User: How can a small protein grip a site where an exposed strand needs backbone hydrogen bonds, while nonpolar side chains lie close to charged ones? My target is a DUF2750 domain-containing protein from Acidobacteriota.

Target: MRVVNRTAVTIIGAQPYIDWMKQTDANFAKGGVAVVVPRTKACGSAFLLPEFDLEEDLQEWVEENAAWLFDFQLSAWTEDESAWPATRDLKTFKEWFRVDIHSVVVDVGDDDIEGEEL

Starting minibinder: SRYRKMYRLTVDVRVAEDSGEESSGPHTLLLHVTVRDSDGNVSEFDLPLTADVTLPLSDEDLEEIGLDVAEIVEAEDGIVPVIIYIRAVEN

Folding the sequences together gives this model.
Amino acid sequence: MRVVNRTAVTIIGAQPYIDWMKQTDANFAKGGVAVVVPRTKACGSAFLLPEFDLEEDLQEWVEENAAWLFDFQLSAWTEDESAWPATRDLKTFKEWFRVDIHSVVVDVGDDDIEGEEL
Amino acid sequence: SRYRKMYRLTVDVRVAEDSGEESSGPHTLLLHVTVRDSDGNVSEFDLPLTADVTLPLSDEDLEEIGLDVAEIVEAEDGIVPVIIYIRAVEN
Repeated sequence: MRVVNRTAVTIIGAQPYIDWMKQTDANFAKGGVAVVVPRTKACGSAFLLPEFDLEEDLQEWVEENAAWLFDFQLSAWTEDESAWPATRDLKTFKEWFRVDIHSVVVDVGDDDIEGEEL
Repeated sequence: SRYRKMYRLTVDVRVAEDSGEESSGPHTLLLHVTVRDSDGNVSEFDLPLTADVTLPLSDEDLEEIGLDVAEIVEAEDGIVPVIIYIRAVEN
């Protein structure tokens, strides 16, 4: 295992994201219920950023990329962009998600990390 | 998304011998379960379940049934759904 030269940012859906996910199946709004499985924490994502010298630079990166991060989370649930909220600015992003920063990242894998281009 | 299979369960709950009147359990429930991923892939199965519930089913009953189904799906298929949509359907 090894500590890697990355900072992790996790993005976890808050209640507005959860409510939006529930609304994607309108059939259950009419007398059904929807429940988020507790241990899934509303489908969080982890993003590996480079290390920043200053904490302010990390915060600035998150704010500058908020729209992209928002779109990433929406697309993870549905690629139908007509279902996405029309407003995806920084203010809305901060309302829809909890963003946490993790300065220590340990790779416990036996093999080198592999990647795939988006 | 090509990375993330965010599974959703749909559970249609039917009570096997529902008289339409209030009735305490146990009851046999007949569940139709649909598992969907983000790419639109679907698998379906039926599941009988005996539950100690009072009819008509409450929202709380439906939520508990859904969570029980999610545990079964995880045990059988290794899938952890993110959201479960549950509704009572009439016979």

Advisor: The binder pairs its fourth strand with the backbone of target Val33, Val35 and Val37, and reaches target Met21, Phe28 and Trp77 with side chains. Every structure and outcome here is computed, not measured. Each mutant is compared with the parent, the best design so far.

User: What does Ile86Tyr do in the binder?

Advisor: Ile86, on the fourth strand, contacts target Val33 through both backbone and side chain. The mutant scores below the parent. Tyrosine adds target Val35, but binder Glu63 loses target Val33 and binder Tyr85 loses target Phe28, suggesting that the ring disturbs nearby packing.

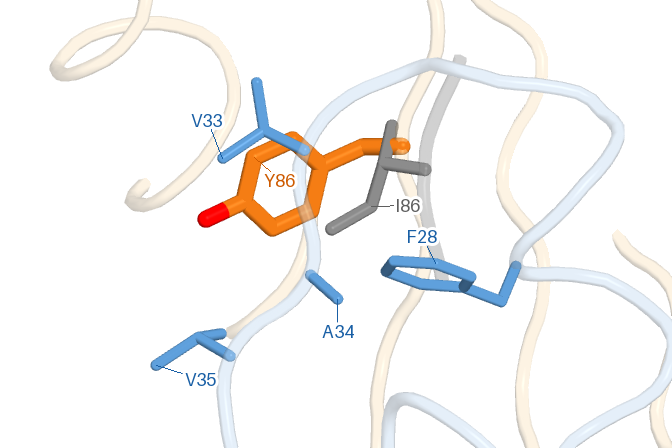
Ile86Tyr near target Val33 and Val35, with the old side chain gray, the new one orange and target residues blue. Only one of the repeated predictions is pictured each time, with dashes for its possible hydrogen bonds; the text follows the consensus of the predictions, so the two can differ.

User: What about Ile84Val with Ile86Trp?

Advisor: Ile84 pairs with target Val35 and rests against Val37, while Ile86 meets target Val33. The calculation disfavors the pair. Val84 loses target Val37; Trp86 spans target Val33 to Val35, while binder Asp59 and Glu63 leave Val33. Bulk at 86 may again displace the binder's helix.

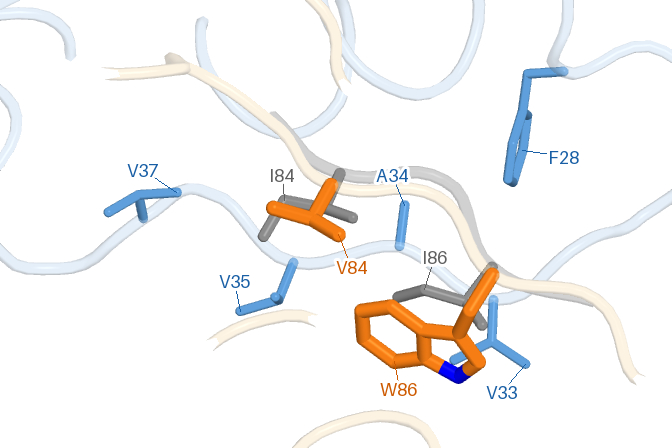
Ile84Val and Ile86Trp beside target Val33, Val35 and Val37.

User: And Ser1Tyr with Ile86Tyr?

Advisor: Ser1 has no steady partner, and Ile86 sits on target Val33. This mutant comes out behind in the prediction. Tyr1 grazes target Ser75 and Ala76, and Tyr86 adds target Val35. The same helix residues lose target Val33, consistent with crowding.

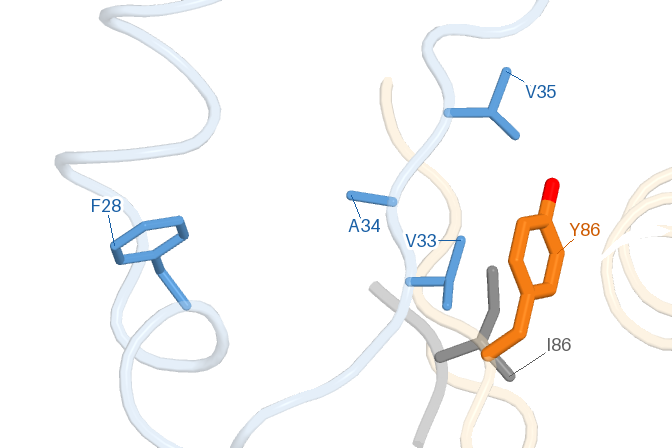
Ile86Tyr beside target Val33, Ala34 and Val35.

User: How does Pro81Val with Tyr85Glu fare?

Advisor: Loop residue Pro81 brushes target Val37 and Thr40; strand residue Tyr85 lies against target Asp25, Phe28 and Ala34. The pair is predicted to be severely damaging. No reliable bound arrangement emerges. Repulsion from target Asp25 or a loosened loop could be responsible.

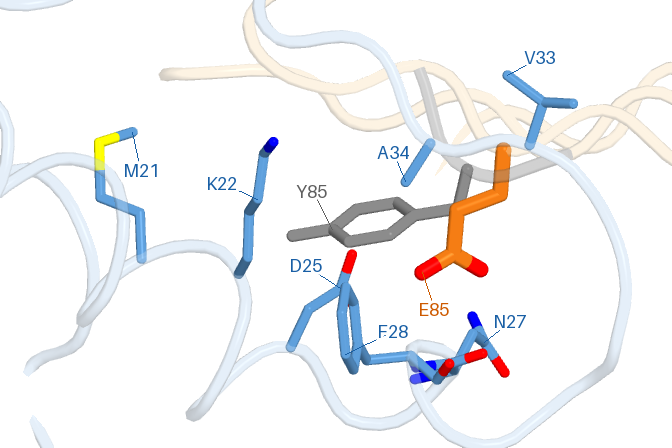
Tyr85Glu with target Asp25, Phe28 and Ala34.

User: What about Arg2Leu with Ile84Val?

Advisor: Arg2, in the opening loop, forms a salt bridge with target Glu116 and touches Leu118; Ile84 contacts target Val35 and Val37. The calculation favors this mutant, which becomes the parent. Leu2 meets target Gly115 and hydrogen-bonds to Glu116 through backbone, Val84 nestles against target Val35, and binder Arg36 gains a salt bridge to target Asp25. Neither substitution can take the credit alone.

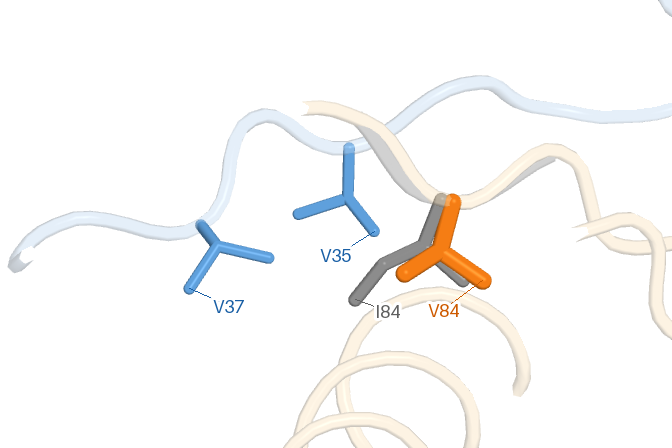
Ile84Val beside target Val35 and Val37.

User: And Leu2Tyr with Pro81Trp?

Advisor: Leu2 contacts target Gly115 and Glu116, while Pro81 skims target Val37 and Thr40. By the model, the mutant is far less likely to bind. Trp81 reaches target Met21, Cys43 and Trp77, but binder Val82 loses Trp77, and Tyr2 hardly engages. The new packing may come at the expense of the old.

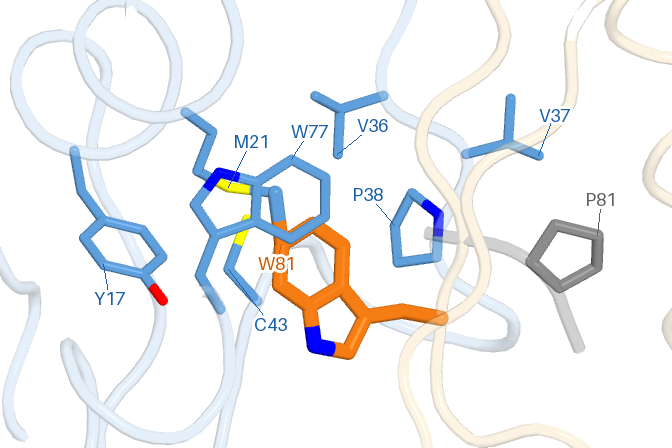
Pro81Trp near target Met21, Cys43 and Trp77, with the old binder overlaid on the new pose.

User: What happens with Arg4Phe and Ile86Ala?

Advisor: Loop residue Arg4 has no stable contact; Ile86 lies on target Val33. The pair is predicted to be advantageous and is carried forward. Phe4 finds target Ala42, and Ala86 keeps just the backbone bond. Added nonpolar contact may help, though the two effects are not separated.

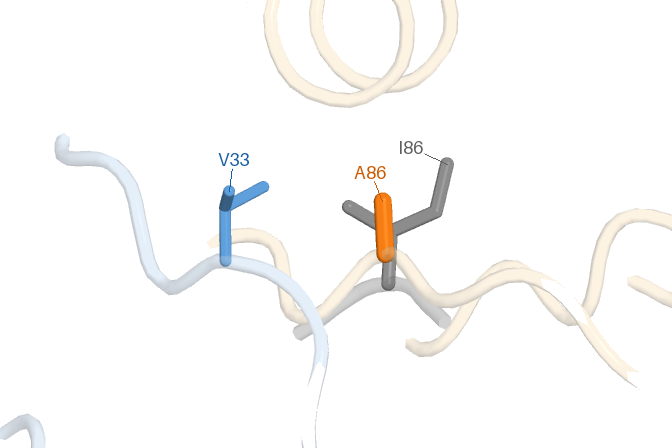
Ile86Ala beside target Val33.

User: How about Arg36Lys with Leu62Arg?

Advisor: Arg36, on the second strand, pairs with the charge of target Asp25, and helix residue Leu62 touches target Val33. The mutant scores far below the parent. Lys36 loses the salt bridge, while Arg62 puts a charge against nonpolar Val33. Either could be costly.

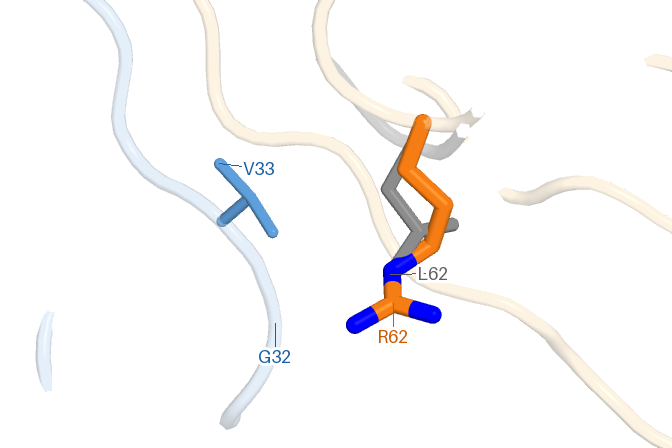
Leu62Arg near target Gly32 and Val33.

User: What does Met6Tyr do?

Advisor: Met6 reaches from a loop to target Ala42, Ala76 and Trp77. The calculation strongly disfavors the substitution. Tyrosine holds no steady contact and the binder shifts, so a rigid ring probably cannot fit where flexible methionine does.

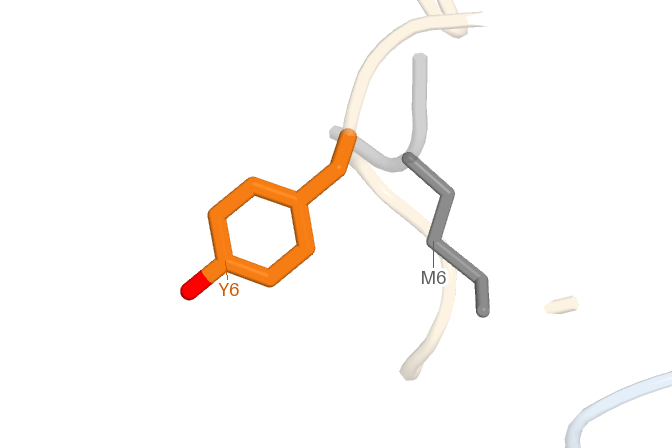
Met6Tyr, with the old binder overlaid on the new pose and no target residue near enough to draw.

User: And Ser38Phe with Asp59Trp?

Advisor: Loop residue Ser38 grazes target Trp77 and Thr78; Asp59 leans from the helix onto target Val33. This pair comes out far behind in the prediction. Phe38 covers target Ala76 to Glu79, but Trp59 scarcely reaches Val33 and binder Arg36 loses its salt bridge. The large rings may unsettle the fit.

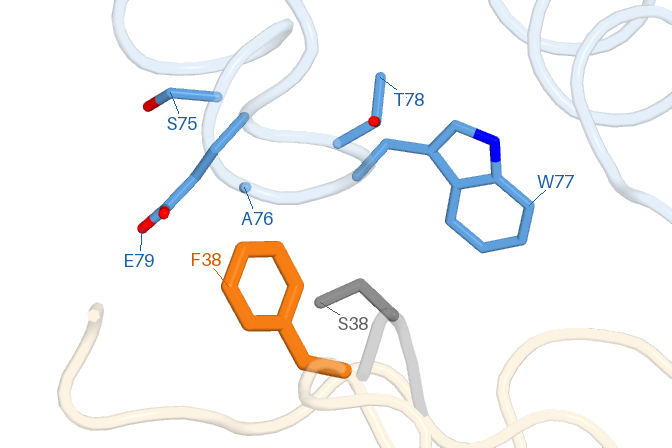
Ser38Phe beside target Trp77, Thr78 and Glu79.

User: What about Pro81Phe with Arg87Glu?

Advisor: Pro81 lightly touches target Val37 and Thr40, and strand residue Arg87 lies against the likewise positive target Lys30. The pair is predicted to be very damaging. Phe81 gains nothing, and Glu87 meets target Gly31 and Gly32 without pairing with the lysine. Each mutant replacing Pro81 fares badly, hinting that its rigidity matters, although each carries a second substitution.

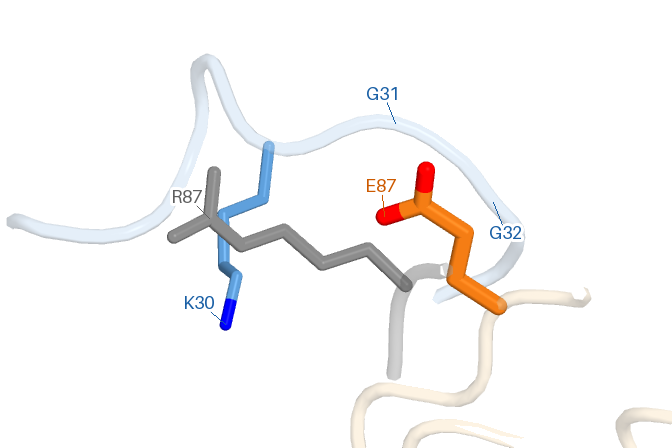
Arg87Glu near target Lys30, Gly31 and Gly32.

User: How does Thr10Arg fare?

Advisor: Thr10, on the first strand, only brushes target Asn27. The mutant scores above the parent and replaces it. Arginine lies against target Phe28 and Lys30 and hydrogen-bonds to the Phe28 backbone, while binder Arg8 gains packing with target Asp25 and Phe28. Its reach apparently outweighs the nearby positive charge.

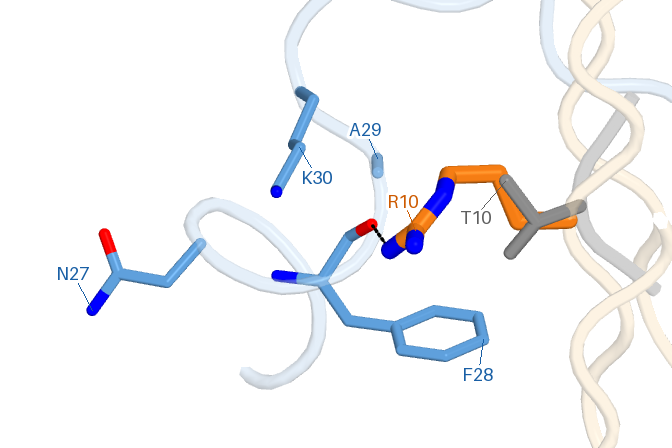
Thr10Arg beside target Asn27, Phe28 and Lys30.

User: And Val82Phe?

Advisor: Loop residue Val82 touches target Met21, Ala42 and Trp77 and pairs with the Val37 backbone. The substitution is predicted to be tolerated, without a clear gain, so the parent stays. Phenylalanine keeps the backbone bond and Met21, trading the others for target Val36 and Thr40, seemingly an even exchange.

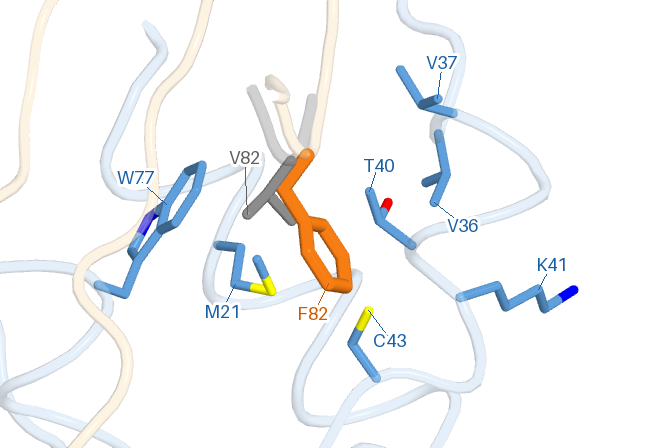
Val82Phe among target Met21, Val36, Thr40 and Trp77.

User: What does Val84Ile do?

Advisor: Val84 pairs with the backbone of target Val35. The reversal scores about level with the parent, which is retained. Isoleucine regains target Val37 as binder Leu67 loses it, so either branched side chain seems to serve.

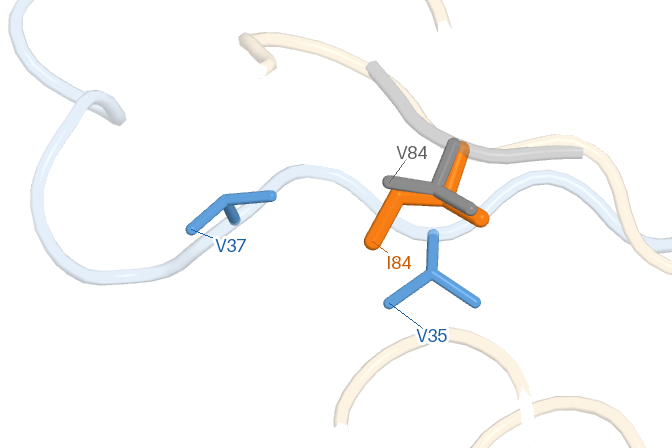
Val84Ile beside target Val35 and Val37.

User: And Ala86Ile with Ala88Ser?

Advisor: Ala86 bonds to the backbone of target Val33; Ala88, further along the strand, has no steady partner. The prediction is essentially unchanged, and neither substitution is kept. Ile86 preserves the bond and Ser88 stays unengaged, suggesting that backbone pairing matters more here than extra aliphatic bulk.

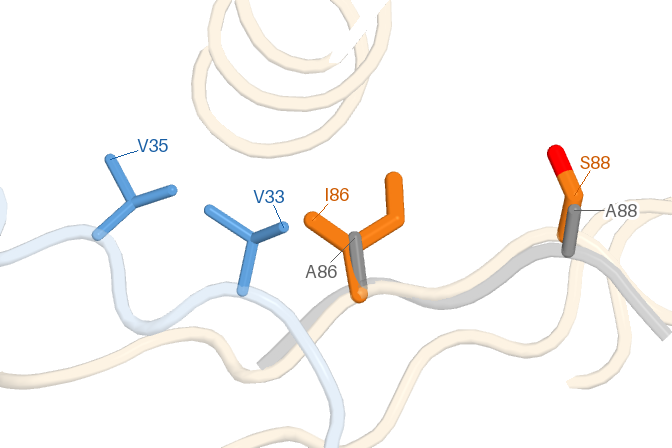
Ala86Ile and Ala88Ser with target Val33 and Val35.

User: What about Arg8Leu?

Advisor: Arg8, on the first strand, touches target Asp25, Phe28 and Trp77, with a salt bridge to Asp25 and a hydrogen bond to the Trp77 backbone. The model makes this mutant much less likely to bind. Leucine touches all three but forms neither polar link, which likely explains the loss.

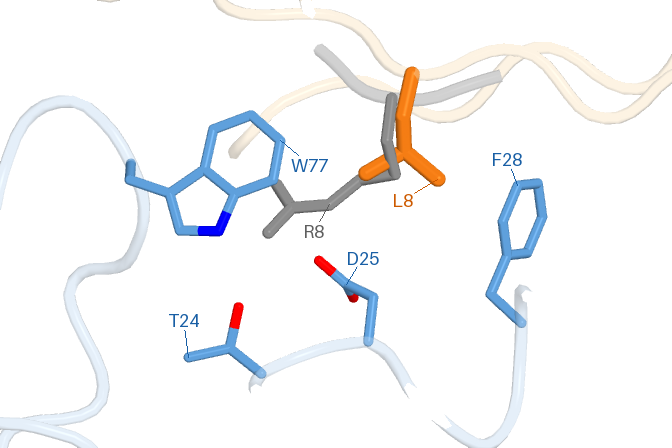
Arg8Leu among target Asp25, Phe28 and Trp77.

User: And Tyr85Leu?

Advisor: Tyr85 hydrogen-bonds to target Asp25 and lies against Phe28, Ala29 and Ala34. The substitution is heavily disfavored by the calculation. Leucine keeps target Phe28 and Ala34 but loses Asp25, and binder Arg8 loses packing too. Tyrosine's ring and hydroxyl probably organize this patch together.

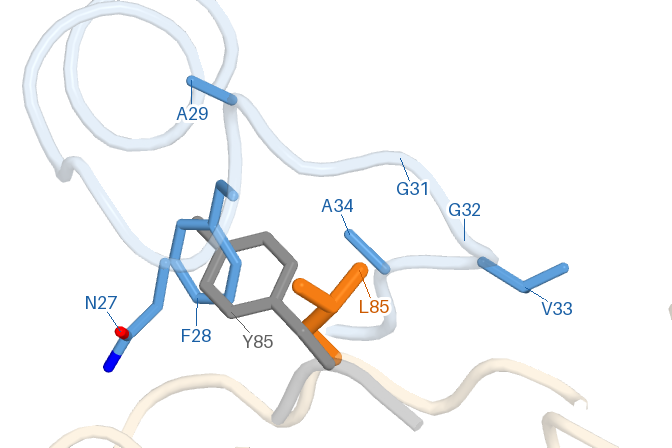
Tyr85Leu near target Phe28, Val33 and Ala34.

User: Which design is best overall?

Advisor: The one carrying Arg2Leu, Arg4Phe, Thr10Arg, Ile84Val and Ile86Ala, which comes out far ahead of the start in the prediction.

Its sequence: SLYFKMYRLRVDVRVAEDSGEESSGPHTLLLHVTVRDSDGNVSEFDLPLTADVTLPLSDEDLEEIGLDVAEIVEAEDGIVPVIVYARAVEN

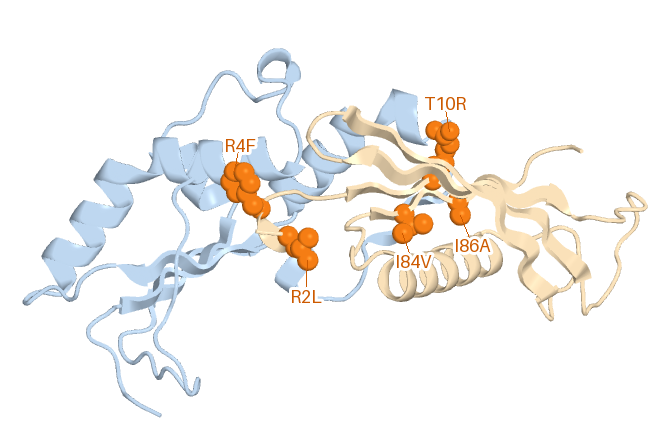
The final complex, with the target pale blue, the binder pale orange and side chains differing from the start as orange spheres.

User: What does this target want from a binder?

Advisor: The predictions favor backbone pairing from binder positions 82, 84 and 86 to target Val37, Val35 and Val33. Those side chains have some freedom: valine or phenylalanine at 82, valine or isoleucine at 84, alanine or isoleucine at 86.

Around target Asp25, Phe28 and Trp77, they favor side chains that both pack and hydrogen-bond, namely binder Arg8, Arg10 and Tyr85, with flexible Met6 beside target Ala76 and Trp77.

They disfavor tyrosine at 6, large aromatics at 86 and leucine at 8 or 85. Less certainly, since the evidence comes from paired substitutions, they favor keeping binder Pro81, Arg36 and the helix residues facing target Val33. New contacts from bulky rings tend not to pay in the model when existing ones are lost.